# A nanobody against a Neisseria MoaD/ThiS family protein

A tryptophan marks one edge of the binding site on this target, a MoaD/ThiS family protein from Neisseria. It lies in a loop just before a helix, and a second loop flanks the helix's other side. Every structure and outcome described here was computed, not measured.

Target sequence: MITILYFGVLKQQLNTEREEINWSGGTGSELLALLNSRGGEWAQYLNTQYIFRLVINKKISSWNDIIPDNAEVGFLPPVTGG

Starting nanobody: QVQLVESGGGLVQAGGSLRLSCAASGSISSPFVRGWYRQAPGKERELVAAITRSDVTLYADSVKGRFTISRDNAKNTVYLQMNSLKPEDTAVYYCNFFLPDDTVDFYNSDTYWGKGTPVTVSS

Structure prediction before any mutation:
């Protein structure tokens, strides 16, 4: 199991602050694609990795980094007003 | 151009089993996720099962314990073993692959869904 945290506007867009999912390992890109496979708001608001920052166990990470089992994973939304 | 071809559907009695297959024709990168979806008449298309490149699986609650998704390690192929079938499982079943690209754009637009493979489960 891993815990996923949705920060900022994503919390409202997905009507979800946190969730737990089954996970045995894989990259951030694999996780993002898995969430998109749900359809709906996930497909609408999480449709590209270039908009978000990935955080694994409180460390800003690359989308190609491995998310281990039992990790805490965060999605940080884009900075507006850039 | 990628085409996804589903097969293995048919008519089966309740309690029976079917094994669906999906193969990509054409040249593609290794998918991040391979998914099975279904659409019953008058209903929205729904996710049935998905499997990541690292073999993490996701199932709809309605099929947990009855359906098993798997993939071929060497090929761009995905399978769905459907056991203990119920009339409520009657639908057209589709596969879809989520492919890597520059922006992680997902290969699930309506323009790339195949014909599907119909499954009918009778009482």

Numbering runs sequentially along each chain, without an antibody scheme. At the start, the binder's CDR1 lay on target helix residues S29, E30, A33 and L34, while CDR2 met E30, L34 and the tryptophan, W23. CDR3 reached from the helix to the target's N47–Y50 loop. Each variant was built on the best design so far, called the working design, and compared with it. All edits are in the binder.

## Variant 1

With T52->K + F98->Y + T103->G + V104->T, the binder's hold was predicted to loosen greatly. The original residues had rested on target L34, the A33/N36/S37 patch, Y50 and Q49, respectively. No reliable pose emerged, so the loss could not be traced to any one edit.

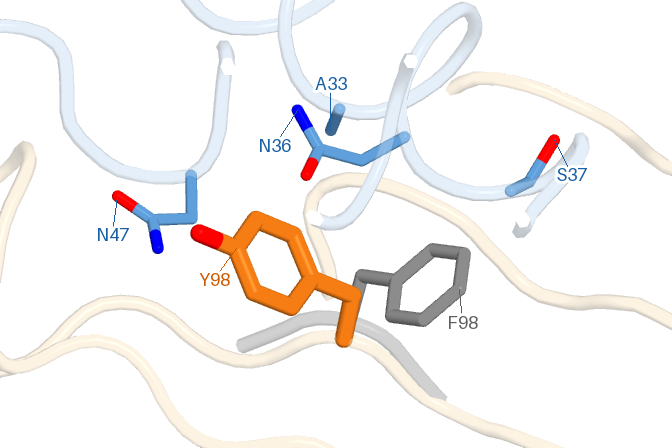
F98->Y overlaid on the earlier pose near target A33, N36, S37 and N47, with the old side chain gray, the new one orange and target residues blue. Here and below, any dashes link polar atoms that lie close in one sampled model; the discussion ignores those that don't recur across predictions.

## Variant 2

For F32->H + L58->D + F98->H + D102->T, the computed verdict was strongly destabilizing for binding. Binder F32, L58 and F98 had covered the helix, while D102 only grazed target Y50. Making that cover polar may have been costly, but there was no trustworthy pose to check.

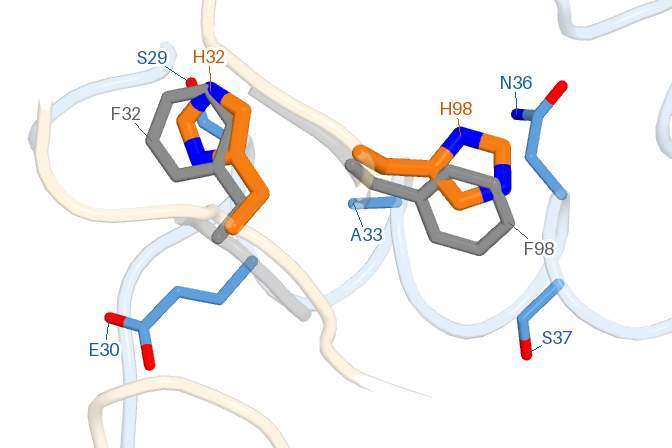
F98->H and F32->H overlaid on the earlier pose near target S29, E30, A33, N36 and S37.

## Variant 3

A50->G + F98->R was a likely setback. The arginine hydrogen-bonded to target N36 and still lay against S37, but lacked the phenylalanine's contact with A33. Glycine gave up a faint touch on target L34 and S37. Binder R53 gained a salt bridge to E30, while S54 lost its backbone bond there and T103 left Y50. The new polar contacts apparently did not repay these losses.

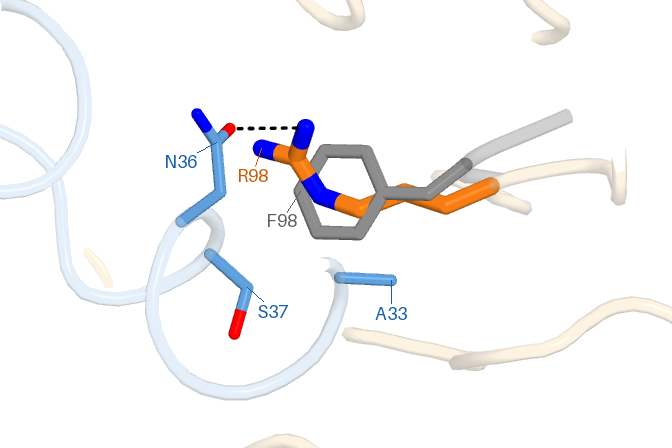
F98->R beside target A33, N36 and S37.

## Variant 4

V33->A + T52->S + L58->W + F98->M was classed by prediction as sharply affinity-reducing. Binder V33, T52 and L58 had all met target L34; the edits shrank the first two and enlarged the third, while also removing the ring at 98. The fit around L34 may have suffered, though no dependable pose was found.

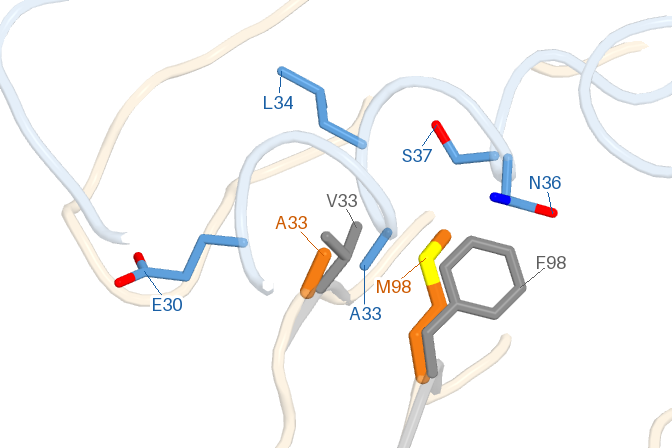
F98->M and V33->A overlaid on the earlier pose near target A33, L34, N36 and S37.

## Variant 5

Put simply, F32->Y + L58->R was expected to make the binder stick far less tightly. The edits added a hydroxyl to the ring lying on target S29, E30 and A33, and a charge beside L34. Without a credible pose, their effects could not be separated.

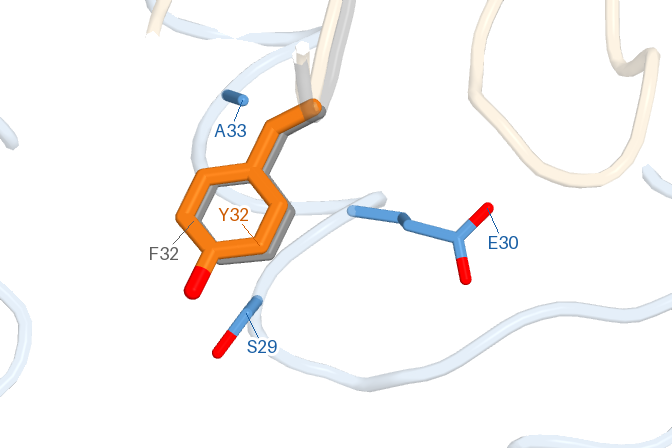
F32->Y overlaid on the earlier pose near target S29, E30 and A33.

## Variant 6

Given V33->E + D102->S, the predicted grip weakened greatly. Binder V33 had sat on the nonpolar target pair A33 and L34, whereas D102 merely brushed Y50. Burying a carboxylate on that pair is a plausible cause, although the pose was too uncertain to confirm it.

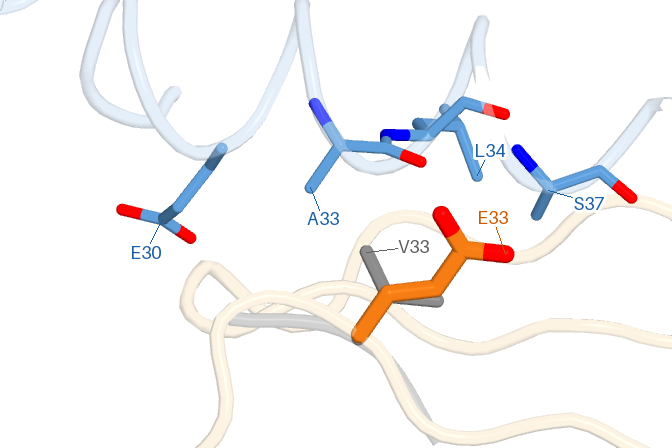
V33->E overlaid on the earlier pose near target E30, A33, L34 and S37.

## Variant 7

The modelled verdict on V33->M + F106->Q was severely destabilizing. A longer side chain replaced the valine on the helix, and an amide replaced the ring resting on target L32, A33 and N47. Either could have spoiled the packing; no convincing pose resulted.

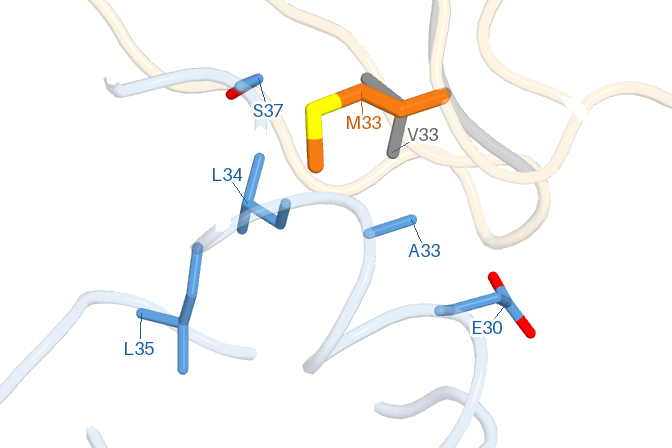
V33->M overlaid on the earlier pose near target E30, A33, L34 and S37.

## Variant 8

T52->V + S54->A was likely a major setback. Both edits removed CDR2 hydroxyls, from the threonine on target L34 and the serine bonded to E30. Alanine cannot offer a side-chain hydrogen bond, which may have mattered, but the complex could not be placed reliably.

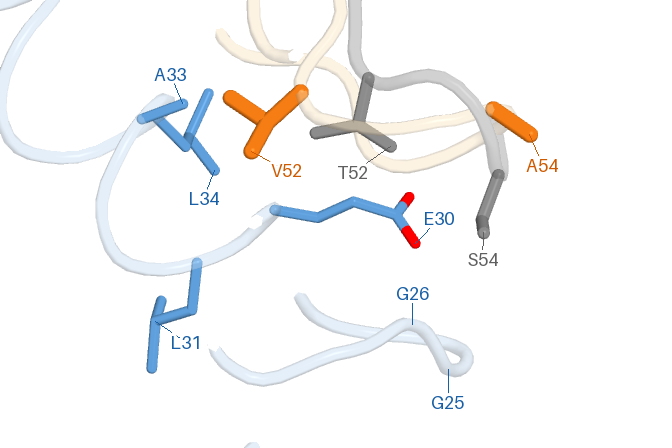
T52->V and S54->A overlaid on the earlier pose near target G25, G26, E30 and L34.

## Variant 9

V56->A + D105->Y was classed as about neutral for predicted affinity. Alanine still reached target W23, and tyrosine lay on T48 where aspartate had grazed N47. Binder L47 gained contact with target R38, R53 formed a salt bridge to E30, and the D55 backbone bonded to S24. Binder S54 lost its backbone bond to E30, however, and F98 left S37. Gains and losses seemed to cancel, and the starting nanobody remained the working design.

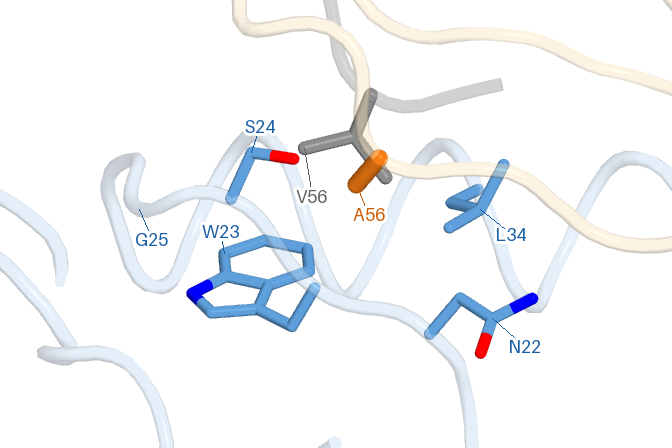
V56->A beside target N22, W23, S24 and L34.

## Variant 10

In short, V56->T + T103->D was expected to make the binder stick more tightly. Threonine, close to valine in shape, kept the contact with target W23 and added a hydrogen bond to the S24 backbone. Binder D103 had no lasting contact, whereas T103 had rested on Y50. The new bond is the likelier source of the gain, though it was not tested alone. Both edits entered the working design.

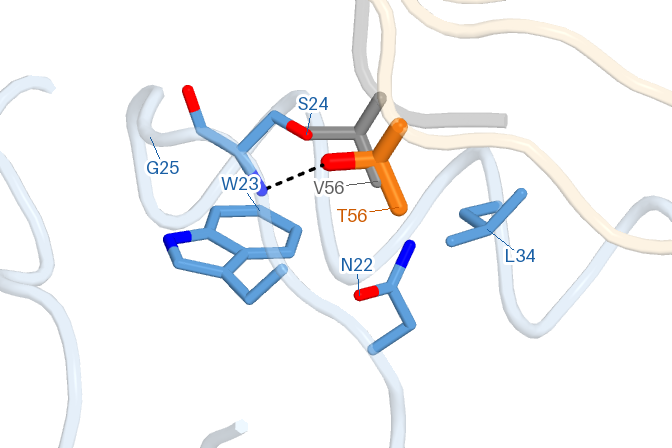
V56->T beside target N22, W23, S24 and G25.

## Variant 11

With V33->Y + D55->E present, the hold was predicted to loosen drastically. Binder D55 had only skimmed target S24, while V33 sat directly on A33 and L34. A tyrosine may be too large there, but no reliable pose was available to show it.

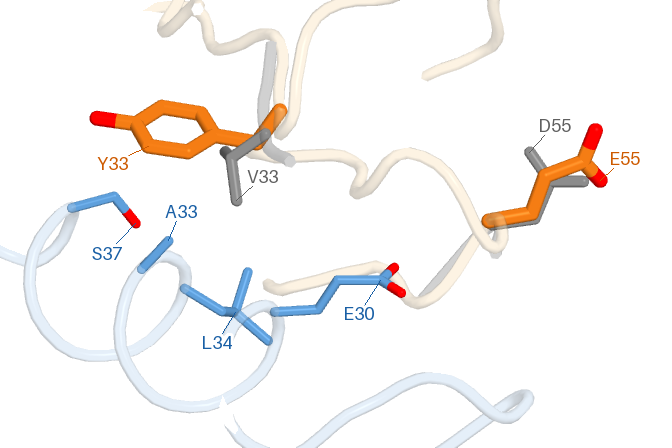
V33->Y and D55->E, shown with target E30, A33, L34 and S37.

## Variant 12

For F32->L + L58->Q, the computed verdict was stabilizing for binding. Leucine at 32 covered target S29, E30 and A33, just as phenylalanine had. Glutamine at 58 kept the packing on target L34, extended it to R38, and hydrogen-bonded to S37, R38 and the L34 backbone. Its amide seemed well suited to this polar end of the helix. Although binder R53 lost its packing on E30, both edits were carried forward.

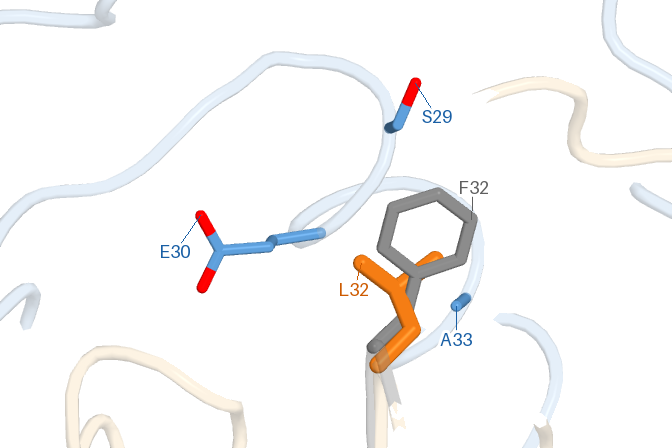
F32->L beside target S29, E30 and A33.

## Variant 13

L32->F + D55->G + V104->D + D105->G was a likely improvement. The restored phenylalanine met the same helix residues. Binder G55 lost the backbone bond to target S24 that D55 had been making. V104 had by now been packing on target S29 and L32 and bonding to Q49, and D105 had rested on Y50; their replacements only brushed the surface.

Meanwhile, binder D101 gained packing and a hydrogen bond with Y50, and the F106 backbone bonded to target T48. Glycine's flexibility may have let CDR3 settle differently, though no edit was isolated. All four joined the working design.

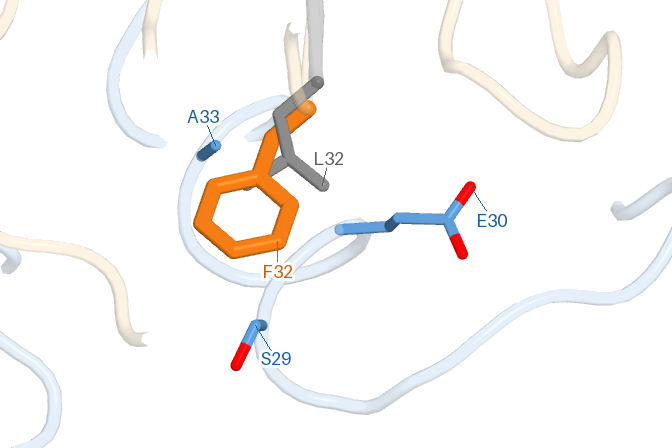
L32->F beside target S29, E30 and A33.

## Variant 14

T56->L + Q58->V + F98->T + F106->T was classed by prediction as strongly affinity-reducing. Leucine traded target W23 and the S24 bond for N22, and valine kept only L34, with none of glutamine's bonds. Binder T98 left S37 and scarcely reached A33. F106 had spanned target L32, A33, N36, N47 and T48, with backbone bonds to T48 and Q49; threonine met just Q49.

Binder Y107 moved onto target L32, A33 and N36, but D101 left Y50 and S54 lost its backbone bond to E30. The damage appeared to run across the whole interface.

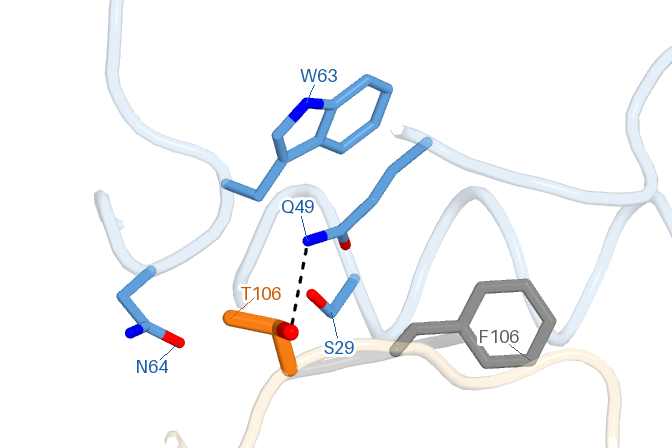
F106->T near target S29, Q49, W63 and N64, with the old binder laid onto the new pose.

## Variant 15

Simply stated, V33->T + D101->L was expected to make the binder stick much less tightly. It put a hydroxyl against target A33 and L34 and removed the carboxylate at Y50. Both changes plausibly mismatched their partners, but the pose was too uncertain to apportion blame.

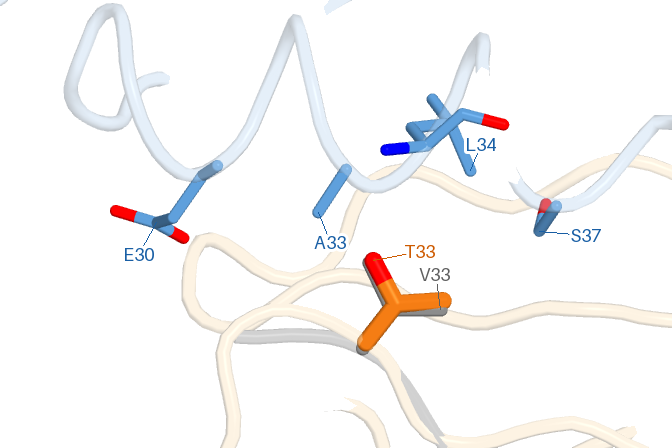
V33->T overlaid on the earlier pose near target E30, A33, L34 and S37.

## Variant 16

Given F32->I + F98->L + F106->L + D110->N, the modelled hold loosened. Binder I32 kept target S29 and E30 but missed A33, L98 left S37 and grazed A33, and L106 only skimmed L32 and T48. Position 110 made no lasting contact either way. Binder V33 also lost L34, and D101 lost Y50. Together, the aliphatic side chains seemed unable to cover what the rings had.

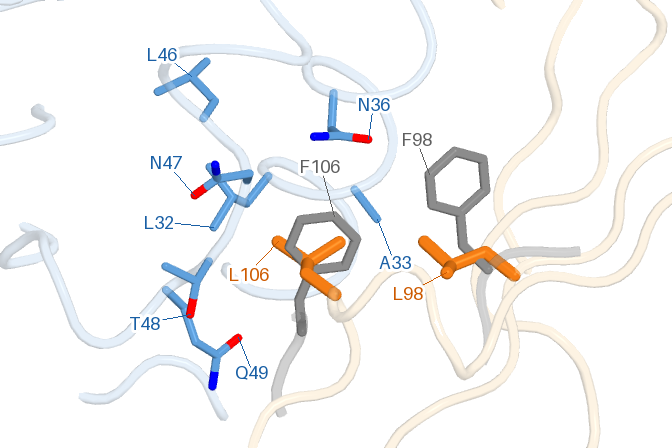
F106->L and F98->L beside target L32, A33, N36, N47, T48 and Q49.

## Variant 17

The predicted verdict on S54->K + D101->M was destabilizing for binding. Lysine lay on target S24 and G25, abandoning serine's hydrogen bonds to E30. Methionine still rested on Y50 but no longer bonded to it. Binder R53 gained a salt bridge to E30, while F106 lost its packing on T48. Short polar side chains apparently suited these two positions better.

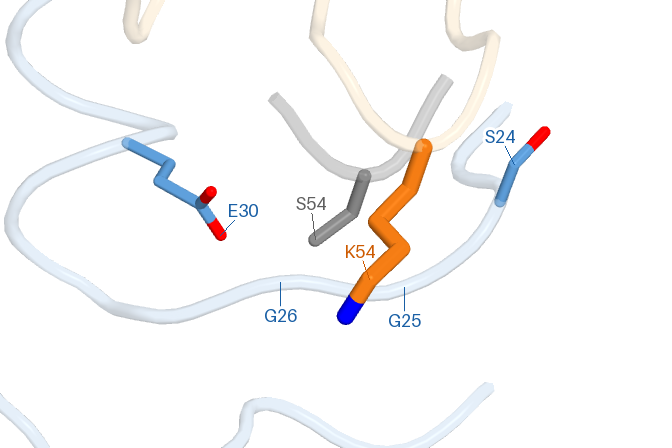
S54->K beside target S24, G25, G26 and E30.

## Variant 18

F98->S + D104->S was likely a large setback. Serine at 98 left target S37 and hardly reached A33, while position 104 lost its faint touch on S29. The pose shifted, with binder D101 leaving Y50 and F106 leaving target L32. Since D104 had made so little contact, the missing ring is the likelier cause, perhaps because it had braced CDR3.

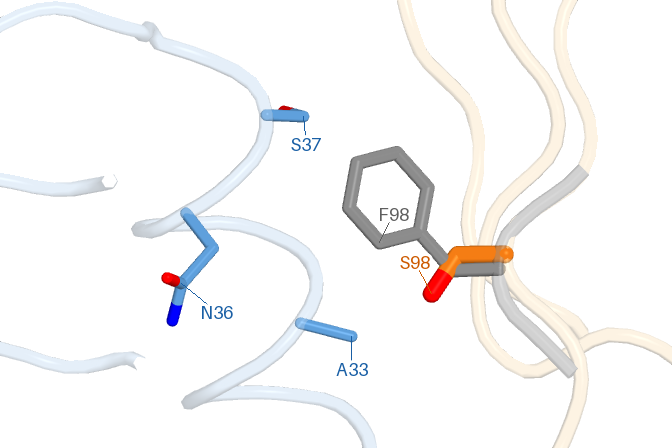
F98->S beside target A33, N36 and S37.

## The final design and what the target wants

The best design was variant 13, which had a confidently modelled interface and was predicted to bind far better than the start. Its net edits were D55->G + V56->T + L58->Q + T103->D + V104->D + D105->G.

Final sequence: QVQLVESGGGLVQAGGSLRLSCAASGSISSPFVRGWYRQAPGKERELVAAITRSGTTQYADSVKGRFTISRDNAKNTVYLQMNSLKPEDTAVYYCNFFLPDDDDGFYNSDTYWGKGTPVTVSS

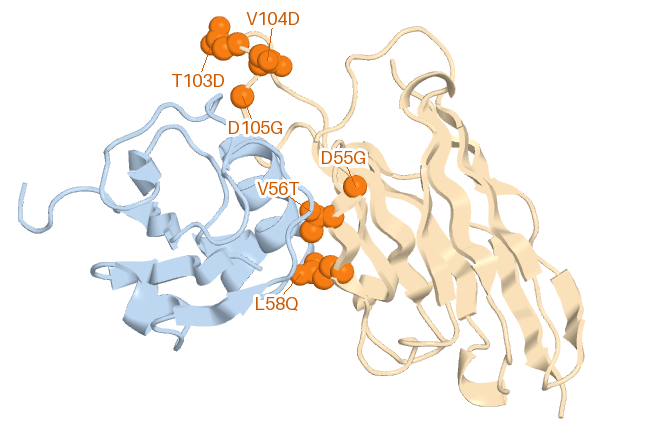
The whole final complex, with the target pale blue, the binder pale orange and side chains that differ from the start as orange spheres.

The predictions favor nonpolar cover over the middle of the target helix. That means phenylalanine or leucine at binder position 32, a compact valine at 33 against target A33 and L34, and T52 beside L34. They also favor phenylalanine at 98, on target S37, and at 106, between the helix and the following loop. Every variant that replaced V33, T52, F98 or F106 fared worse, although each carried other edits too.

Around that core, the predictions favor well-placed hydrogen bonds: binder S54 to target E30, T56 to the S24 backbone beside W23, Q58 to the end of the helix, and D101 to Y50. Binder Y37 bonds to the target's S37 backbone, and the CDR3 backbone at 106 and 108 pairs with the N47–Q49 stretch. Positions 55 and 103–105 appear more forgiving.

The predictions argue against charge or bulk at 33, against shrinking the CDR3 rings, and against giving up the bonds from S54 to E30 for a salt bridge from R53, which never accompanied a net gain when it newly appeared.